The target is a CBS domain-containing protein from a Nitrospinota bacterium.

Target sequence: MSDFKTLLAVGDLVTQNVVQISGNETIKAGVKKMSEQNVSSLLVVDGNGHLTGIVTERDVVYRCVAVDVDANTTSISQIMTGNPVSIAADESIFEARNTMMAKKLNHLIVVKDNKPIGVLTSQAVLGS

Starting minibinder sequence: SLKYTKEKVIEMLDQLEKEVAYSEYLLEQDDPNFLKEAVKVHDMHAELYEEVQGNRILRRRYYRLIRKMKRILAEMRRKKAEAEEENNQ

All structures and outcomes here are computed predictions, and real binding may differ.

Trial 1 makes the binder edits A38L+L73F and is predicted to bind worse than the starting design, which remains the parent. Position 38, on helix 2, still meets target L8, and position 73, on helix 3, still meets target L7 and L8. Both side chains grow without finding new partners, while binder V39 loses its contact with L8. The added bulk may crowd these target leucines.

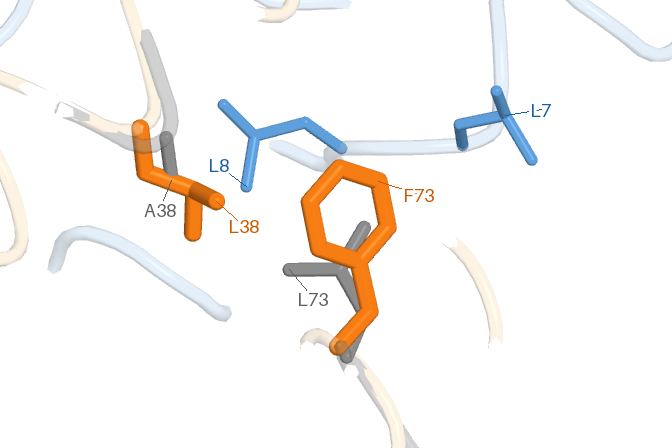
L73F and A38L beside target L7 and L8, with old side chains in gray, new ones in orange and target residues in blue. Dashes in these pictures mark polar contacts in a single prediction; the discussion ignores those that don't recur across predictions.

Trial 2, Y63R+L73W+R77I, scores far below the parent. The variant has no reliable placement on the target, so only the old contacts can guide us. Binder Y63 only grazes target F4, but R77 forms a salt bridge with target D12 and a hydrogen bond to the backbone of target L7. Isoleucine can make neither, and tryptophan at 73 may be too large for the space beside L7 and L8.

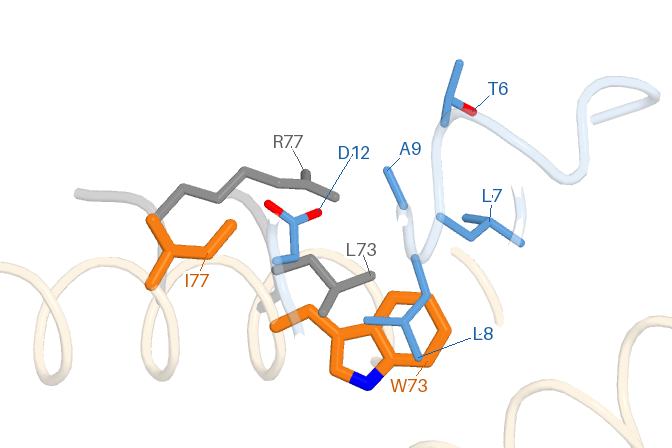
L73W and R77I near target T6, L7, L8, A9 and D12.

In trial 3, L35V+L73Y is expected to reduce affinity. Shortening binder L35 on helix 2 leaves it almost out of reach of target L13. Tyrosine at 73 keeps target L7 and L8, but binder V39 again loses L8. Every aromatic ring tried at 73 has now been in a losing variant, though always alongside other edits.

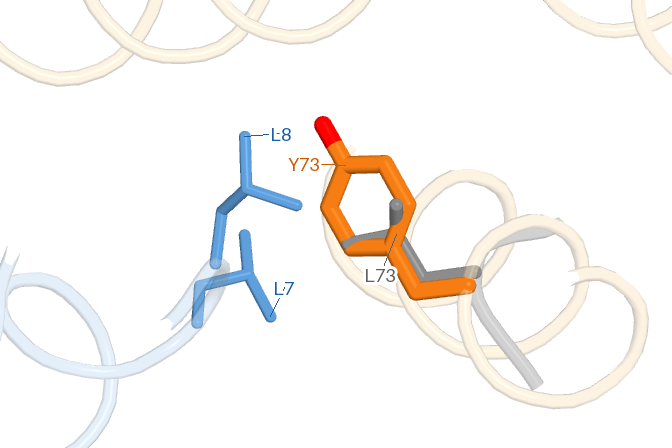
L73Y beside target L7 and L8.

Trial 4 tries L35K+V39I+D43N, which is predicted to be strongly deleterious. No dependable complex emerges. In the parent, binder L35 rests on target L13, V39 sits against target L8, L13 and I93, and D43 pairs with target R97. The edits bring charge and bulk to a hydrophobic patch and neutralize one partner of a salt bridge, and any of these could be costly.

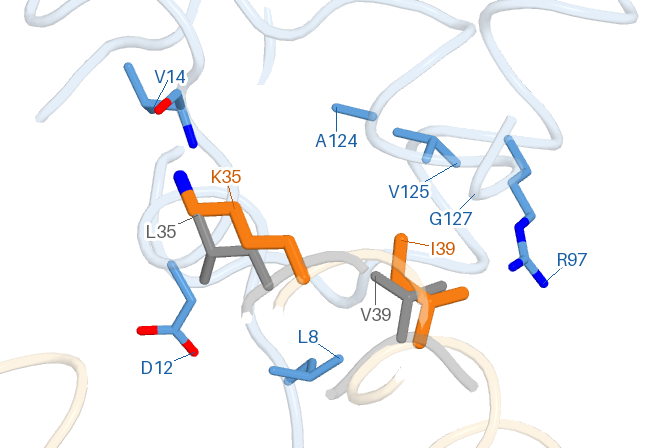
V39I and L35K with target L8, D12, V14, R97, A124, V125 and G127.

Trial 5, I66M+M69Q+K80R, is expected to enhance affinity and becomes the parent. All three sites lie on helix 3. Where I66 only brushes target F4, the longer, flexible methionine lies against both D3 and F4. Glutamine at 69 keeps the contact with target L7. Arginine at 80 trades lysine's hydrogen bond to the backbone of target G11 for one to the backbone of D12, and also leans on that residue. Better reach at 66 or 80 could explain the gain.

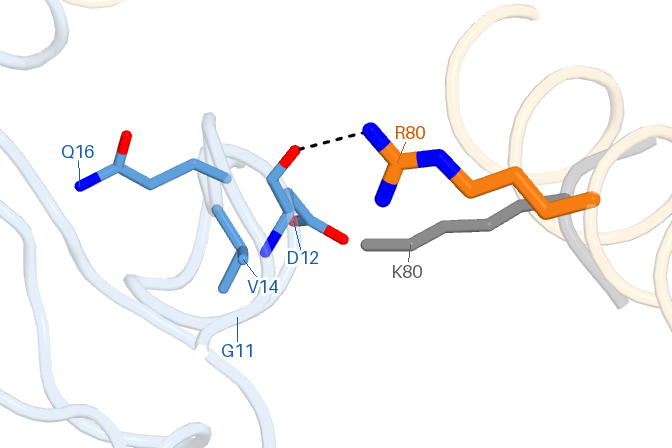
K80R near target G11, D12, V14 and Q16.

With K36Y+Q69Y+K70Q, trial 6 is expected to hurt binding. Tyrosine at 36 exchanges lysine's contact with target S128 for a hydrogen bond to target Q123 and contact with G127. Positions 69 and 70 both stay on target L7, but binder H45 loses L7 and M66 loses target D3. The new hydrogen bond may not make up for a poorer fit elsewhere.

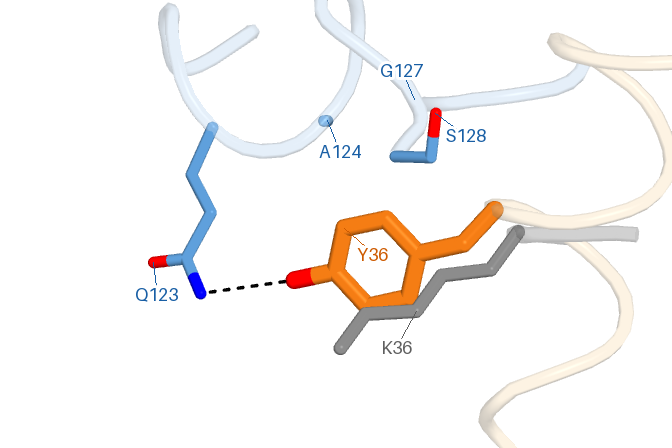
K36Y with target Q123, A124, G127 and S128.

Trial 7 introduces R59K+L73M, is predicted to bind better and is carried forward. Position 59 has no lasting target contact with either residue. Methionine at 73 keeps target L8 and exchanges L7 for D12. Binder K70 gains a hydrogen bond to target T6, and R80 gains bonds to the backbone of target G11 and V14, although binder A38 loses L8. An unbranched chain at 73 plausibly lets helix 3 settle more comfortably, but this edit is not tested alone.

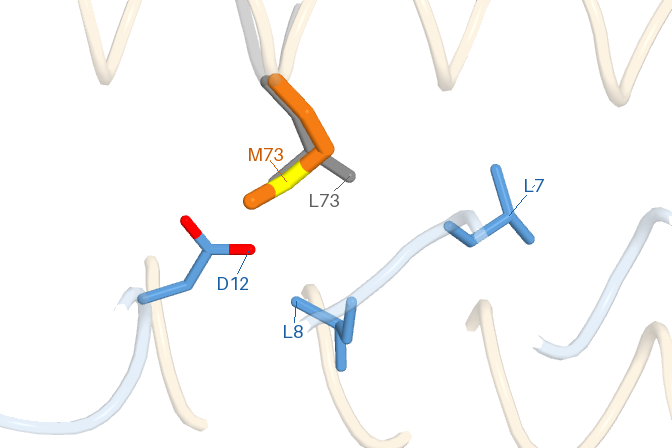
L73M beside target L7, L8 and D12.

Trial 8, V39I+R77D, is expected to reduce affinity sharply. Isoleucine at 39 keeps target L8 and L13 and adds I93, which looks harmless. Aspartate at 77, however, replaces the salt bridge to target D12 with two negative charges close together, and binder R80 loses its hydrogen bonds to the backbone of target G11 and V14. Repulsion is the likeliest cause, though V39I also features in the large loss of trial 4.

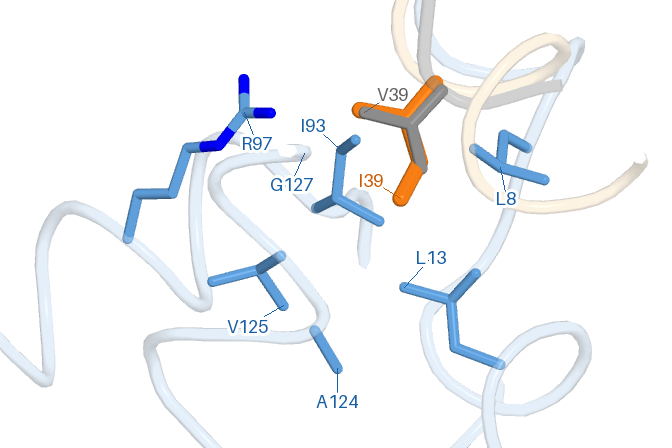
V39I among target L8, L13, I93, R97, A124, V125 and G127.

In trial 9, Q29R+K36A+H42T scores above the parent and replaces it. Position 29, on helix 1, makes no stable target contact before or after. Alanine at 36 touches target G127, whereas the parent's lysine has no regular partner. Threonine at 42 keeps target I93 and F94 and gives up L8, which binder A38 regains, while R80 loses its bond to target V14. Smaller side chains may let helix 2 sit more snugly.

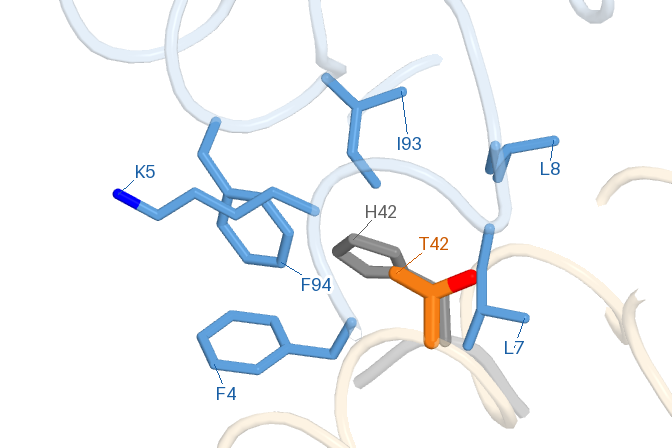
H42T with target F4, K5, L7, L8, I93 and F94.

Trial 10 makes A38W+A46Y+R80W and is predicted to bind far worse. Its position on the target is too uncertain to read contacts from. In the parent, binder A38 meets target L8 and A46 meets target F4 and F94, and surfaces close enough for an alanine to touch probably leave little room for rings. Tryptophan also replaces the arginine that bonds to the backbone of target G11 and D12.

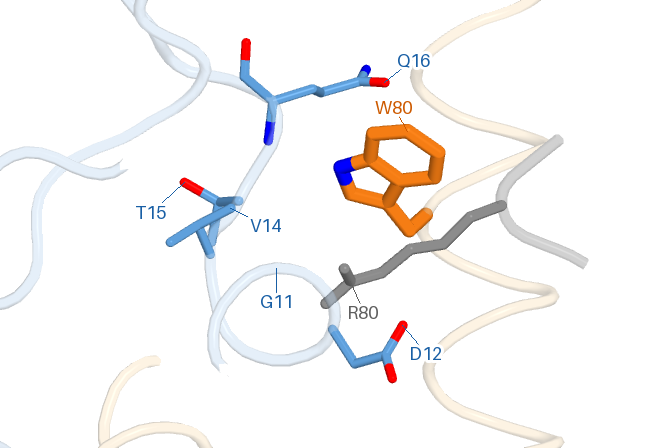
R80W near target G11, D12, V14, T15 and Q16.

The edits of trial 11, A46R+Y49R+Y62R, are predicted to be highly deleterious. Arginine at 62 gains a salt bridge with target D3, where tyrosine only skims target F4. But arginine at 46 presses a long, charged side chain against target F4 and F94, and arginine at 49 keeps F4 while losing target S2. The cost of shielding charges from water beside these rings may outweigh the new ion pair.

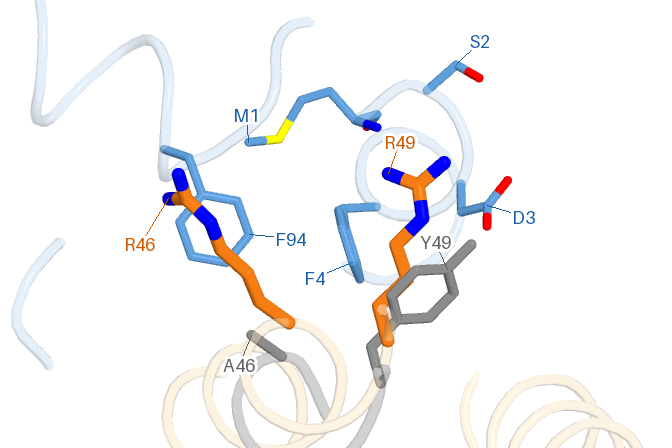
A46R and Y49R with target M1, S2, D3, F4 and F94.

Trial 12, A38F+Y49F+K70D, scores below the parent. Phenylalanine at 38 reaches target L7 as well as L8, but binder M73 loses L8, suggesting that the ring displaces a neighbor. Without its hydroxyl, residue 49 keeps target F4 and loses S2. The short aspartate at 70 hardly reaches target L7, which lysine's long carbon chain does meet.

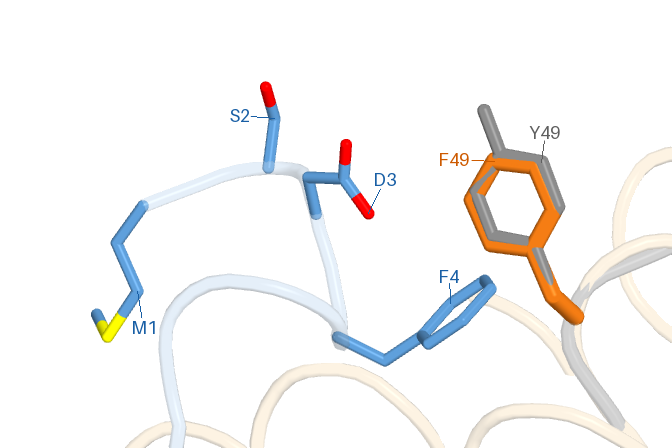
Y49F beside target M1, S2, D3 and F4.

Trial 13 restores three starting residues with A36K+T42H+R80K and is predicted to bind worse. Lysine at 36 loses target G127. Histidine at 42 takes back target L8, and binder A38 lets it go, reversing the exchange in trial 9. Lysine at 80 bonds to the backbone of target G11 and V14 instead of G11 and D12. The result supports the parent's residues as a set without separating their contributions.

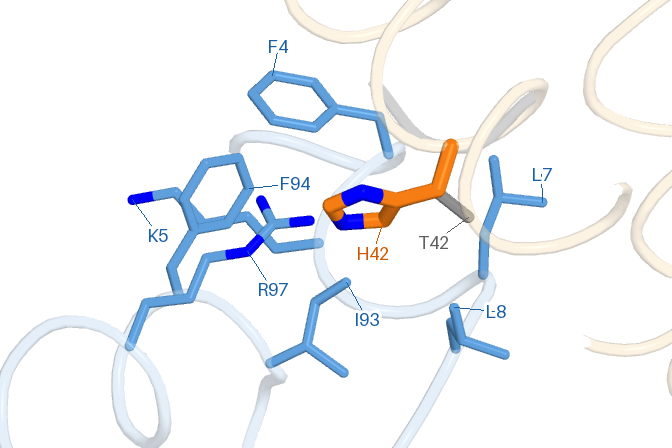
T42H with target F4, K5, L7, L8, I93, F94 and R97.

In trial 14, R77I+R80A is expected to hurt binding. Isoleucine at 77 loses the salt bridge and scarcely meets target D12, while alanine at 80 cannot reach the backbone of target G11 and D12. Both positive charges leave this part of the interface. The loss is milder than in trial 8, consistent with an absent salt bridge costing less than a repulsive pair, although the accompanying edits differ.

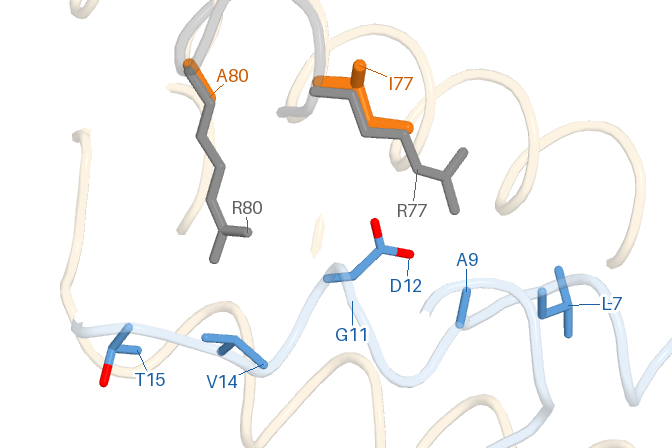
R80A and R77I near target L7, A9, G11, D12, V14 and T15.

Trial 15, A38R+Y63V+R80V, falls far below the parent in the predictions. The variant has no trustworthy binding arrangement, so any explanation is tentative. Arginine at 38 would bring bulk and charge against target L8. Valine at 63 removes the ring that meets target D3, and valine at 80 cannot replace arginine's side-chain hydrogen bonds.

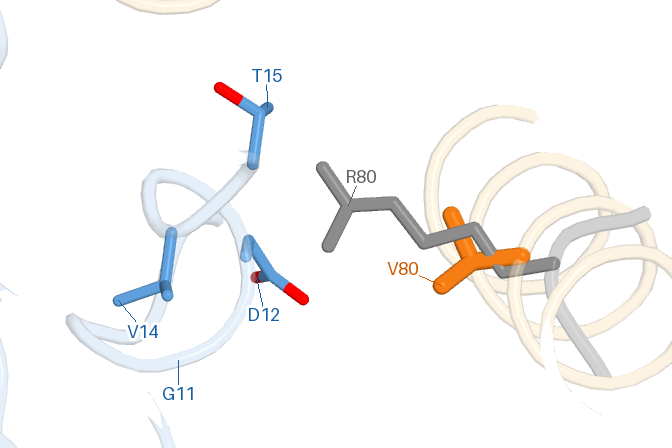
R80V with target G11, D12, V14 and T15, the variant overlaid on the parent's pose.

Trial 16 combines A38Y+D43N+R77H and is expected to reduce affinity. Tyrosine at 38 touches target L7 and L8 and bonds to the L7 backbone, but binder M73 again loses L8, and T42 loses target I93. Both salt bridges become hydrogen bonds, from binder N43 to target R97 and from binder H77 to target D12. The same partners are held, though probably less firmly without paired charges.

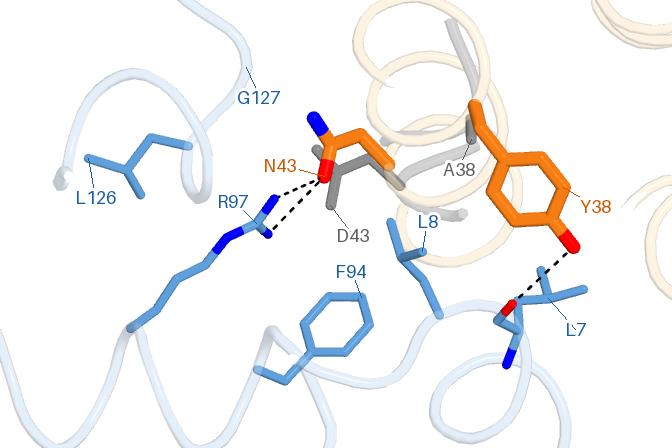
A38Y and D43N with target L7, L8, F94, R97, L126 and G127.

In trial 17, M76A+R80Q is predicted to be roughly neutral, and the parent stays. Alanine at 76 loses target D12, and glutamine at 80 loses the bonds to the backbone of target G11 and D12. The contacts do not explain why this costs so little. It suggests that these interactions at the end of helix 3 are dispensable, and that the loss in trial 14 owes more to removing binder R77.

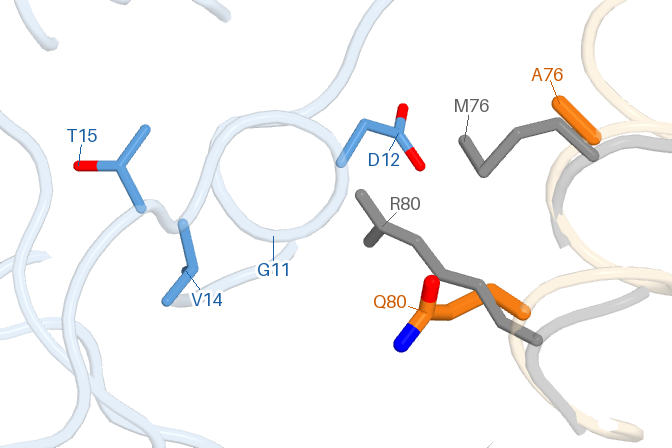
R80Q and M76A near target G11, D12, V14 and T15.

Trial 18, A38F+T42Y+M66N, is predicted to bind much worse. Tyrosine at 42 keeps target I93 and F94 and spreads over F4, K5, L7 and L8, while phenylalanine at 38 also claims L7 and L8. Asparagine at 66 only grazes target D3, F4 and L7, all of which methionine contacts well. The rings may hold the two proteins apart, so touching more residues need not mean a better fit.

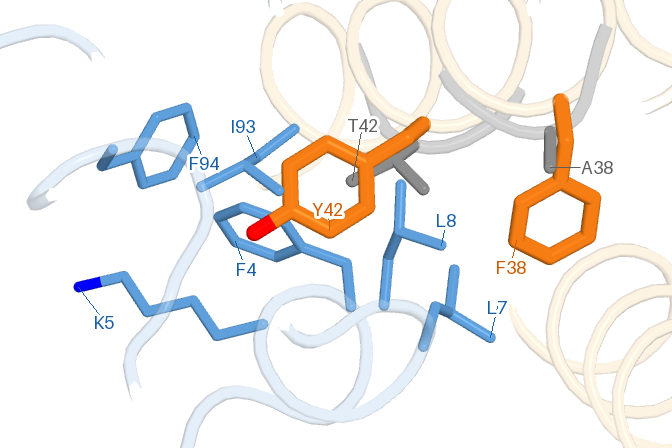
T42Y and A38F among target F4, K5, L7, L8, I93 and F94.

The best design is the one from trial 9, carrying Q29R+K36A+H42T+R59K+I66M+M69Q+L73M+K80R. It is predicted to bind far better than the start, with a confidently modelled interface.

Final sequence: SLKYTKEKVIEMLDQLEKEVAYSEYLLERDDPNFLAEAVKVTDMHAELYEEVQGNRILKRRYYRLMRKQKRIMAEMRRKRAEAEEENNQ

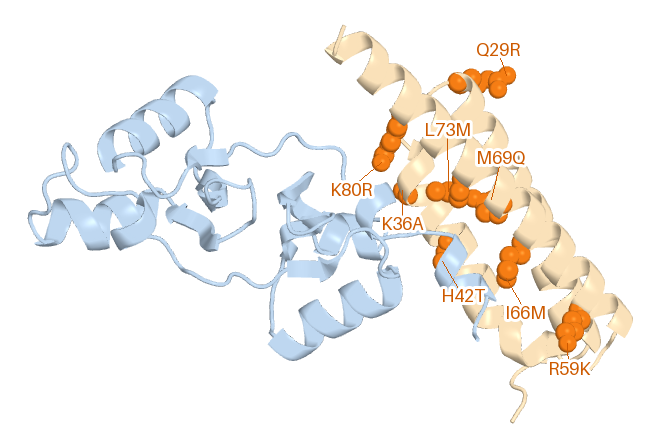
The whole final complex, with the target in pale blue, the binder in pale orange and side chains that differ from the start as orange spheres.

Although every trial changes several residues at once, the predictions consistently favor a close fit of binder helices 2 and 3 against the target's hydrophobic F4, L7, L8, L13, I93 and F94. On helix 2, they favor small side chains: alanine at 36, 38 and 46, valine at 39 and threonine at 42. These are flanked by L35 on target L13 and Y49 on target S2 and F4. On helix 3, they favor flexible methionines at 66 and 73, with Q69 and K70 lying along target L7.

The predictions also favor keeping two salt bridges, binder D43 to target R97 and binder R77 to target D12. Binder M76 and R80 appear more negotiable. The changes to avoid are larger residues at 38 and 46, aromatic rings at 42 and 73, new charges against the hydrophobic patch, and a negative charge facing target D12.